Designing a minibinder against Terminase

How does a small helical protein cover a surface where greasy and polar side chains lie side by side? This largely helical site on Terminase mixes aromatic and aliphatic groups with charged residues and glutamine amides. A binder has to shield the nonpolar groups from water while leaving the polar ones solvated or paired.

Target sequence: MTAFDKKVNQIATRHRWNIEKQARAAVPCYIIAAPTYEDTGKIVAVLNRCKGLYHETLTPIHYESWAVKVYDAGQIAAYRERERQKAALVDAFYMALKANGGDQNAAKAAQREKAVQWNAVEVFNEIYA

Starting binder sequence: MPDSLARLVVERAIETLPREAGRPALTADQRAILYRALSDYIDTGDAQVILDAIFQVERQLRQ

Predicted starting complex, target first:
Amino acid sequence: MTAFDKKVNQIATRHRWNIEKQARAAVPCYIIAAPTYEDTGKIVAVLNRCKGLYHETLTPIHYESWAVKVYDAGQIAAYRERERQKAALVDAFYMALKANGGDQNAAKAAQREKAVQWNAVEVFNEIYA
Amino acid sequence: MPDSLARLVVERAIETLPREAGRPALTADQRAILYRALSDYIDTGDAQVILDAIFQVERQLRQ
């Protein structure tokens, strides 16, 4: 059980929240059930006082009901940064492919230069794994 | 180019081409053009088919 898991379970026990861990998601998170929109506001107020947590409110359109999704702030930020780097490197390849008339090797070389510049070589390597 | 990268390029084009043209989204036919090109690239390794599809959709968006 991680420090994140312990923190969320302690808060949920104190406030008698129903929570469900989303362990198979790309970034581990909990969904905190909220019977009403007003209950999401109460949950958000508690979470806003907590260090190291990031939250999003779920609506009935995206989930069966109102709810609040909570992540470890560091883990979700790191995931989002890697996704941003990946999108940027794909754009770099796309632009270089167009500029070089479809020459994939030239496009990859240009992409690699951007990866070095952006300190994103690990993500570049993952794209070509 | 890995097939996974080619797919990401096509998906990125689907997202960005309408934005660049001031349109809310590509039509189903326009997305089909791009996905057919991805399939052709996977079969042939010829990245030009993807570029040609992108240019075709860009031309349609300007009309």
């Amino acid at each position: 059980m991680t420090a994140f898991d312990k923190k969320v379970n302690q808060i949920a026990t104190r406030h008698r929240w129903n929570i469900e861990k989303q362990a198979r998601a790309a970034v581990p998170c909990y969904i905190i059930a909220a019977p009403t929109y007003e209950d999401t506001g109460k949950i958000v107020a508690v979470l806003n006082r907590c260090k190291g947590l990031y939250h999003e409110t779920l609506t009935p359109i995206h989930y069966e009901s109102w709810a609040v999704k909570v992540y470890d702030a560091g883990q979700i930020a790191a995931y989002r940064e890697r996704e941003r780097q990946k999108a940027a490197l794909v754009d770099a390849f796309y632009m270089a492919l167009k500029a070089n008339g479809g020459d994939q090797n030239a496009a990859k070389a240009a992409q690699r230069e951007k990866a070095v510049q952006w300190n994103a070589v690990e993500v570049f390597n993952e794209i070509y794994a | 180019m890995p097939d996974s990268l080619a797919r990401l390029v096509v998906e990125r084009a689907i997202e960005t081409l309408p934005r660049e043209a001031g349109r809310p989204a590509l039509t189903a036919d326009q997305r089909a053009i791009l996905y057919r090109a991805l399939s052709d690239y996977i079969d042939t390794g010829d990245a030009q088919v993807i570029l040609d599809a992108i240019f075709q959709v860009e031309r349609q968006l300007r009309q």

The binder has 63 residues, and every residue named here with a higher number belongs to the target. At the start, the binder's N-terminal loop and helix 1 face target V90, D91, F93, Y94, Q104, I127 and Y128, while helix 3 and the loop before it face Y94, L97, K98 and Q104.

Each step makes one edit to the reference, meaning the best design so far. All structures and outcomes come from computational predictions of the interface, and none has been measured.

1. Q: Could you check whether M1R gives the target a stronger predicted partner than the reference? A: No, a far weaker one. Binder M1, in the N-terminal loop, rests against target F93 and Q104, and its backbone hydrogen-bonds to Q104. With arginine, the binder cannot be placed reliably. A charged tip probably suits the F93 ring less well than methionine's nonpolar chain. M1 stays.

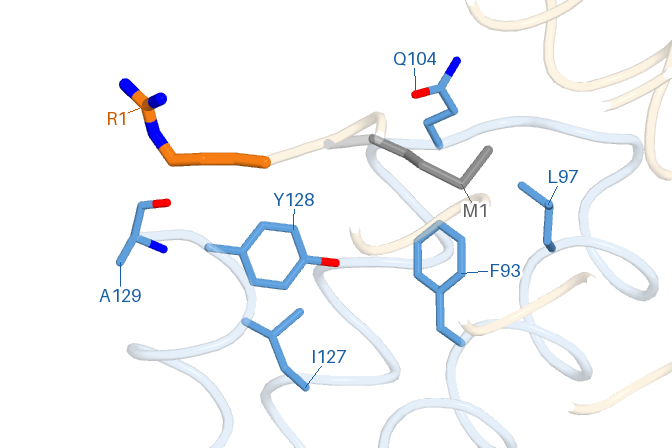
M1R laid onto the earlier design's pose, with the old side chain gray, the new one orange and target residues, including F93, L97 and Q104, blue. In every panel, a dashed line is a polar contact in that particular model; the discussion ignores those that don't recur across predictions.

2. Q: Is predicted binding lower or higher after P2V? A: Lower. Binder P2, in the same loop, lies against target Y128, and the valine variant has an uncertain binding position. Proline restricts the backbone, which may help this version of the binder present its N-terminus. The edit is dropped.

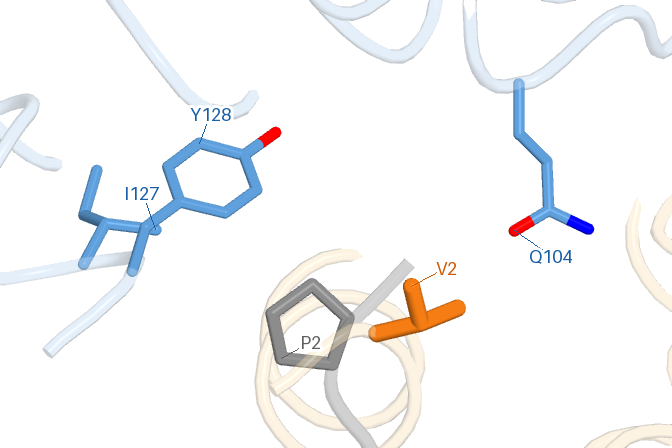
P2V with target Q104, I127 and Y128.

3. Q: Can you identify the impact of S4M on computed binding strength? A: It is essentially unaffected. Binder S4, in helix 1, only grazes target I127, and methionine finds no lasting contact. The added nonpolar surface apparently has nothing to cover, and the reference is unchanged.

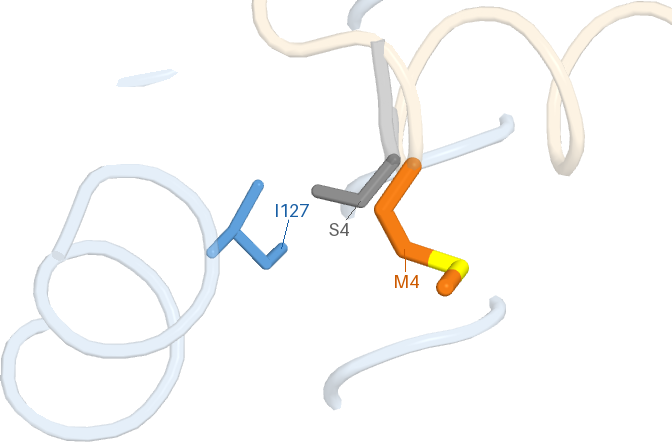
S4M with target I127.

4. Q: What does L5I do to the binder's predicted affinity? A: It lowers it sharply. Binder L5, in helix 1, nestles among target F93, I127 and Y128, whereas the isoleucine variant yields no trustworthy complex. The two side chains are equal in size, but isoleucine branches next to the backbone, so shape is the likely problem. L5 is kept.

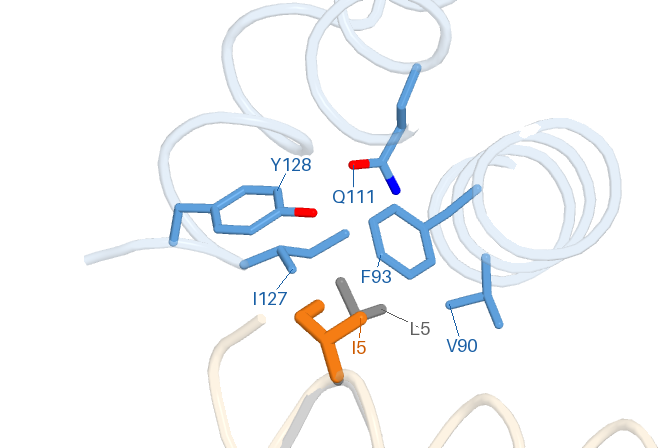
L5I with target V90, F93, Q111, I127 and Y128.

5. Q: Could you say whether G45T is predicted to be favourable for binding? A: No, it is strongly unfavourable. Binder G45, in the loop before helix 3, hydrogen-bonds to target Q104 through its backbone. With threonine, the binder's placement becomes doubtful. Glycine can adopt backbone angles that threonine resists, and this turn may need them. G45 remains.

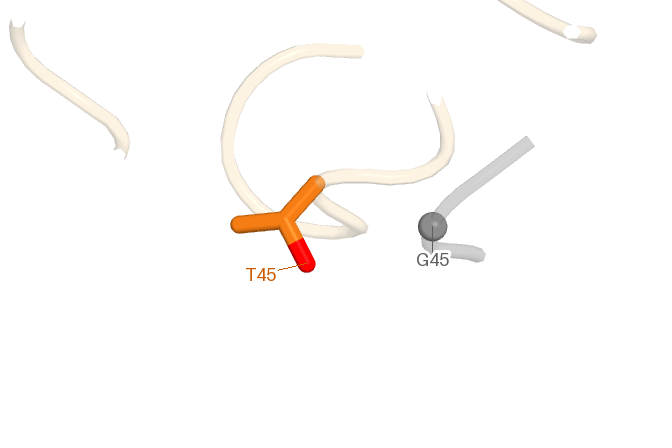
G45T, with no target residue near enough to draw.

6. Q: Does I42K give the target a stronger modelled partner than the reference? A: No, an equivalent one. Neither isoleucine nor lysine at this helix 2 position keeps in touch with the target, which probably explains why a new charge matters so little. The edit is not carried forward.

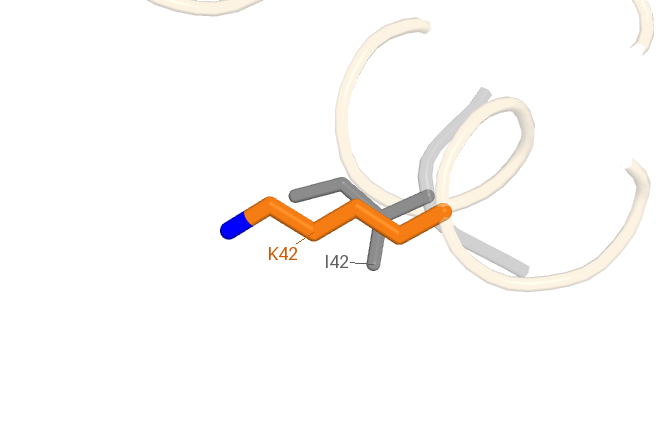
I42K, with no target residue close enough to show.

7. Q: Is computed binding lower or higher after L5M? A: Lower. Methionine keeps leucine's contact with target F93 and reaches V90, but gives up I127 and Y128. Together with L5I, this suggests that being hydrophobic is not enough here, and that leucine's shape lets it span F93, I127 and Y128 at once. Leucine stays.

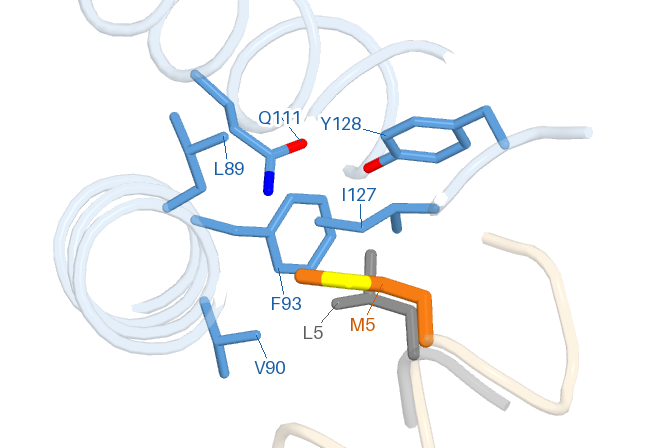
L5M with target residues including V90, F93, I127 and Y128.

8. Q: What is the impact of P2A on predicted binding strength? A: It decreases greatly. Alanine removes the ring that meets target Y128, and no dependable bound arrangement emerges. It fares worse than valine, perhaps because it offers less nonpolar surface as well as losing proline's rigidity. P2 is retained.

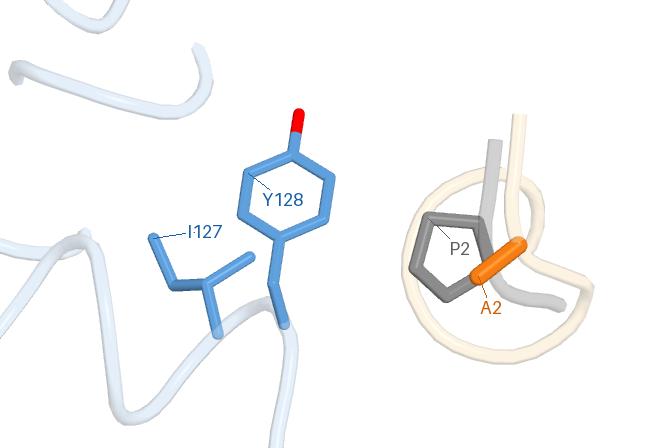
P2A with target I127 and Y128.

9. Q: What does L51V do to the binder's expected affinity? A: It raises it. Binder L51, in helix 3, leans on target L97 and K98, while valine touches L97 and G102 in the target's loop. Elsewhere, binder R12 and A13 gain contact with target Y94, and binder T16 hydrogen-bonds to it, although binder A47 parts from L97. The shorter side chain may let the helices settle more comfortably on the site. The L51V variant becomes the reference.

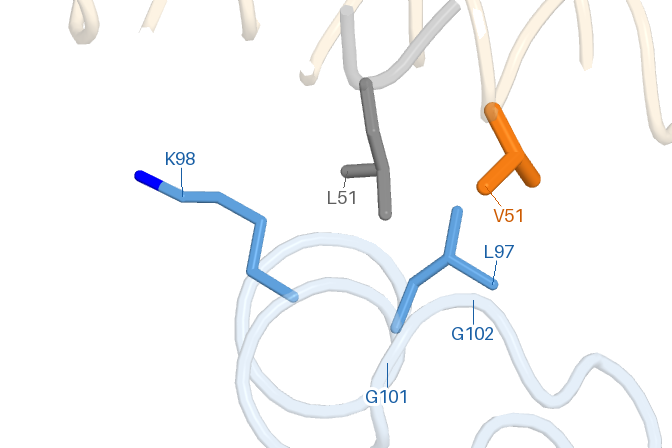
L51V with target L97, K98, G101 and G102.

10. Q: With V51 in place, is P2V predicted to be favourable for binding? A: It is neutral. Valine keeps proline's contact with target Y128 and adds I127, while binder V51 reaches Q104 and binder F55 reaches G102. The same edit is harmful in step 2, so the need for proline seems to depend on how the rest of the binder sits. The reference keeps P2.

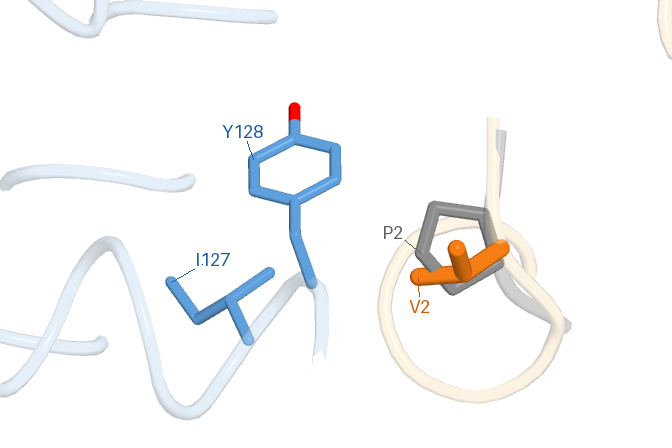
P2V with target I127 and Y128.

11. Q: Could you check whether F55E gives the target a stronger predicted partner? A: Yes, a stronger one. Binder F55, in helix 3, only brushes target K98, whereas glutamate lies against it. A negative side chain plausibly suits this lysine better than an aromatic ring does, although no salt bridge is modelled between them. Binder V9 and R12 also gain target V90, and A47 regains L97, while R12, A13 and T16 lose their links to Y94. The benefit may therefore be spread across the interface. L51V/F55E is now the reference.

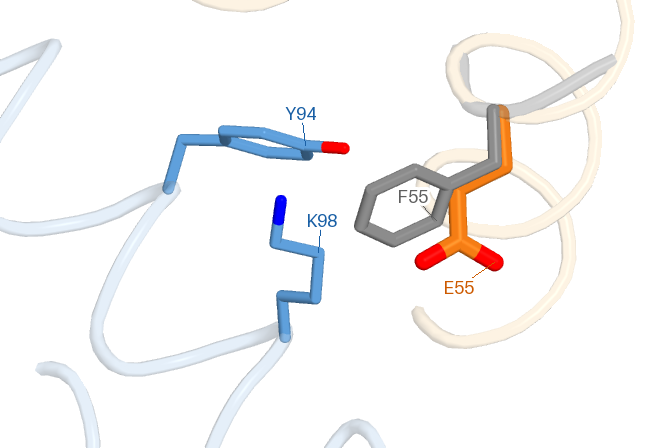
F55E with target Y94 and K98, the old binder laid onto the new pose.

12. Q: Is modelled binding lower or higher after V9M? A: Neither; it is essentially the same. Binder V9, in helix 1, touches target V90 and Y94, and methionine adds F93 and L97. Binder L8 also reaches K86, but the hydrogen bond from binder Y41 to target Q104 disappears. The gains and the loss may cancel. V9 stays.

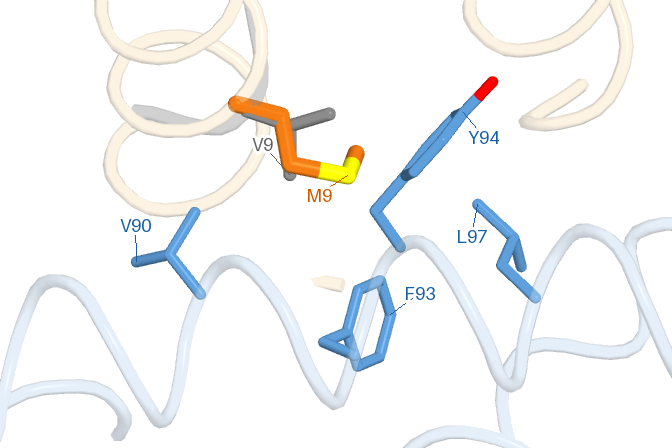
V9M with target V90, F93, Y94 and L97.

13. Q: Can you identify the impact of A47E on computed binding strength? A: It decreases steeply. Binder A47, in helix 3, tucks its methyl group against target L97 and Q104. With glutamate, the complex is no longer predicted with confidence. The larger side chain probably crowds this spot and brings a charge up against a leucine, though one edit cannot separate size from charge. A47 is kept.

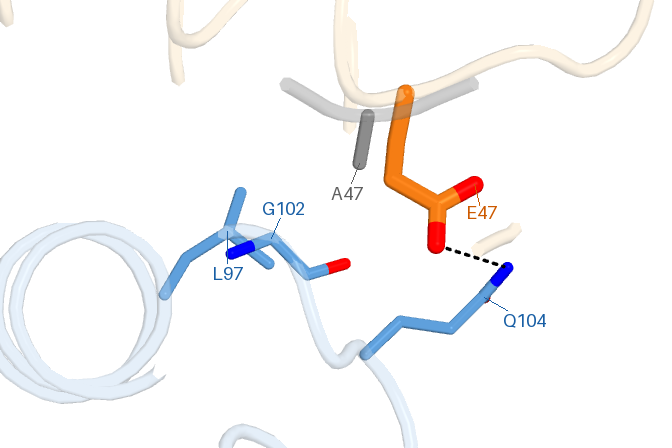
A47E with target L97, G102 and Q104.

14. Q: What does L5T do to predicted affinity? A: It lowers it. Threonine loses leucine's contact with target F93 and only skims I127 and Y128, and binder V9 loses V90. This short, polar side chain appears unable to fill the nonpolar space that leucine occupies. The edit is set aside.

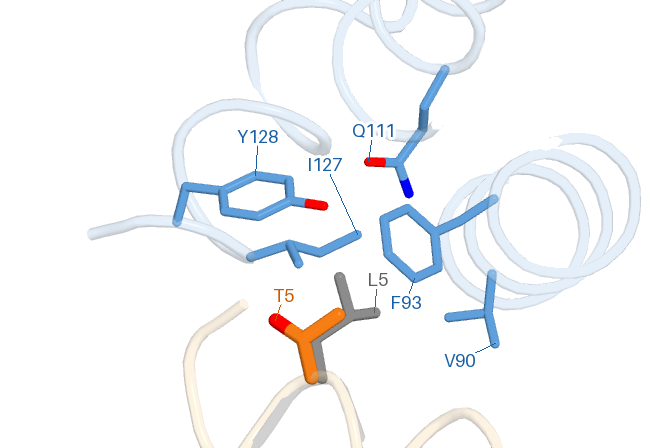
L5T with target V90, F93, Q111, I127 and Y128.

15. Q: Could you say whether M1W is expected to be favourable for binding? A: No, it is very unfavourable. Like methionine, tryptophan touches target F93 and Q104 and has a hydrogen bond to Q104, and it adds L97. However, the binder shifts on the target. Its V9 loses V90 and Y94 and its R12 loses V90, while R12, A13 and T16 engage Y94. The bulky ring seems to fit only by displacing helix 1, at a cost the new contacts do not repay. M1 remains.

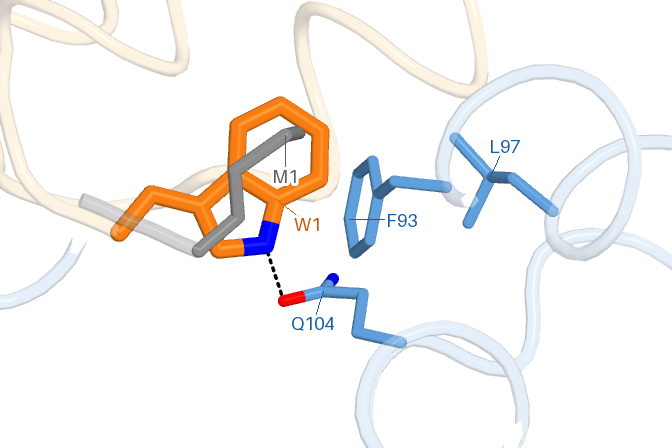
M1W with target F93, L97 and Q104.

16. Q: Does I54Y give the target a stronger computed partner than the reference? A: No, an equivalent one. At this helix 3 position, isoleucine and tyrosine both rest on target Y94. Either an aliphatic or an aromatic surface appears to serve, and the reference keeps I54.

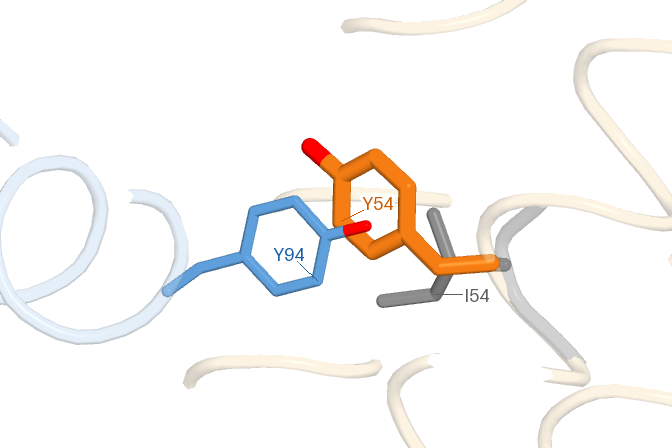
I54Y with target Y94.

17. Q: Is predicted binding lower or higher after Q48L? A: Neither; it hardly moves. Binder Q48, in helix 3, hydrogen-bonds to the backbone of target G102. Leucine cannot make that bond and instead lies across G101 and G102, apparently an even exchange of a polar contact for a nonpolar one. Q48 stays.

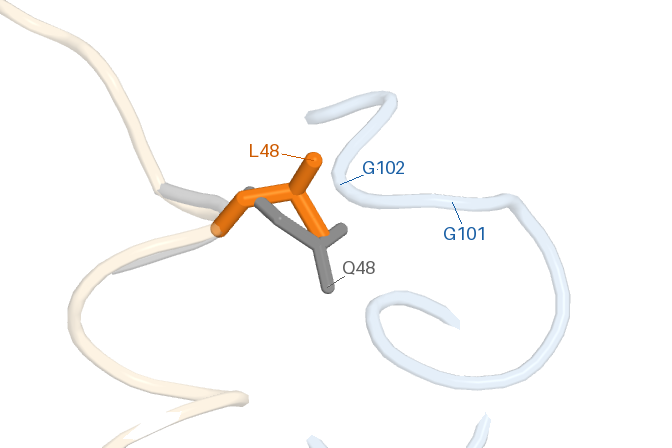
Q48L with target G101 and G102.

18. Q: What is the impact of L8A on modelled binding strength? A: It is practically unaffected. Binder L8, in helix 1, touches target V90, and alanine still does. The outer atoms of this leucine therefore seem to contribute little, in contrast to those of L5. The reference is unchanged.

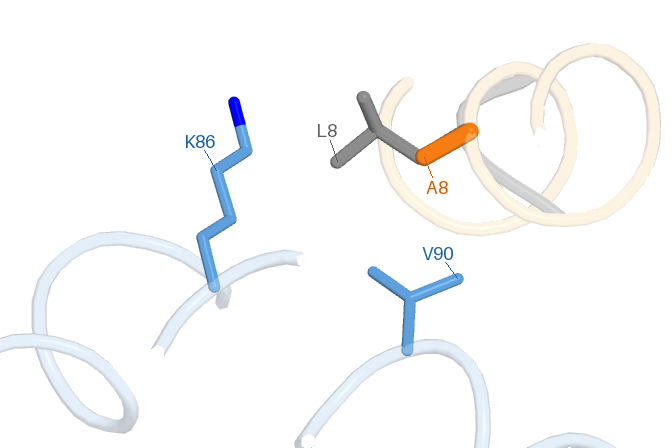
L8A with target K86 and V90.

19. Q: What does V9I do to expected affinity? A: Nothing meaningful; it holds steady. Isoleucine keeps valine's contacts with target V90 and Y94 and adds F93, while binder R12 loses V90. As with methionine, a larger side chain here seems to trade one contact for another. V9 is retained.

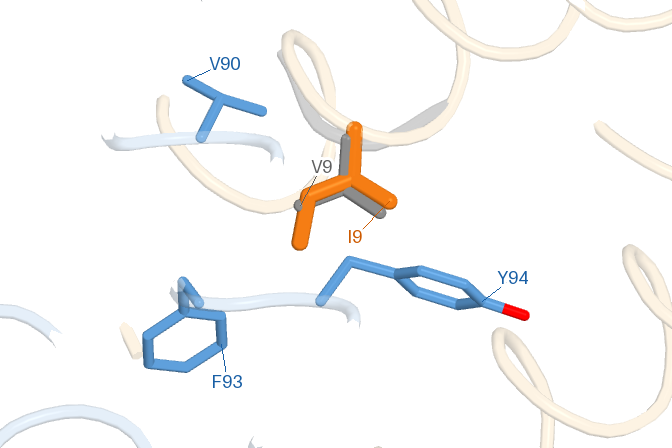
V9I with target V90, F93 and Y94.

The best design of the series is L51V/F55E. It ranks far above the start in predicted binding, and its interface is modelled with confidence.

Final binder sequence: MPDSLARLVVERAIETLPREAGRPALTADQRAILYRALSDYIDTGDAQVIVDAIEQVERQLRQ

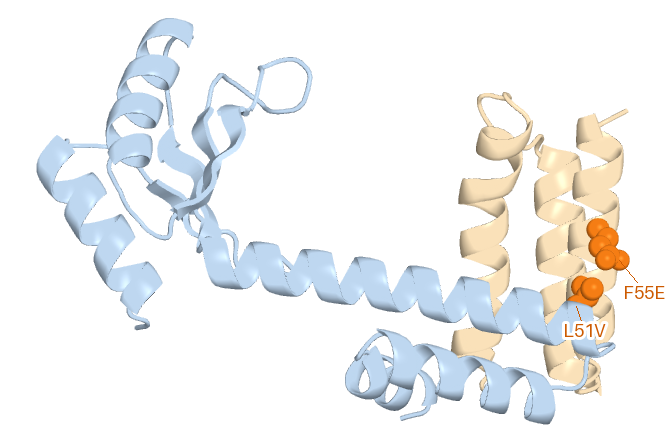
The whole final complex, with the target pale blue, the binder pale orange and the side chains changed by L51V/F55E as orange spheres.

What does this target want from a binder? The predictions favour a closely fitted nonpolar cover for target F93, I127 and Y128, supplied by methionine at binder position 1 and leucine at position 5. Every replacement tried at either position does worse, even the hydrophobic ones. Proline is the safest choice at position 2, although valine matches it once V51 is present.

Around target Q104 and L97, they favour small binder residues, with glycine at 45 and alanine at 47. In the final model, Q104 hydrogen-bonds with the backbones of binder M1 and G45, and also with Y41. Further along helix 3, they prefer valine to leucine at 51, where it ends up against target Y94, L97 and K98, and glutamate to phenylalanine at 55, beside K98. Binder R12 forms a salt bridge with target D91, but no step tests its worth.

Binder positions 4, 8, 9, 42, 48 and 54 accept the alternatives tried without improving, so added contacts alone are a poor guide. The predictions argue against a charge or a bulky ring at 1, alanine at 2, a reshaped or polar side chain at 5, threonine at 45 and a large charged residue at 47.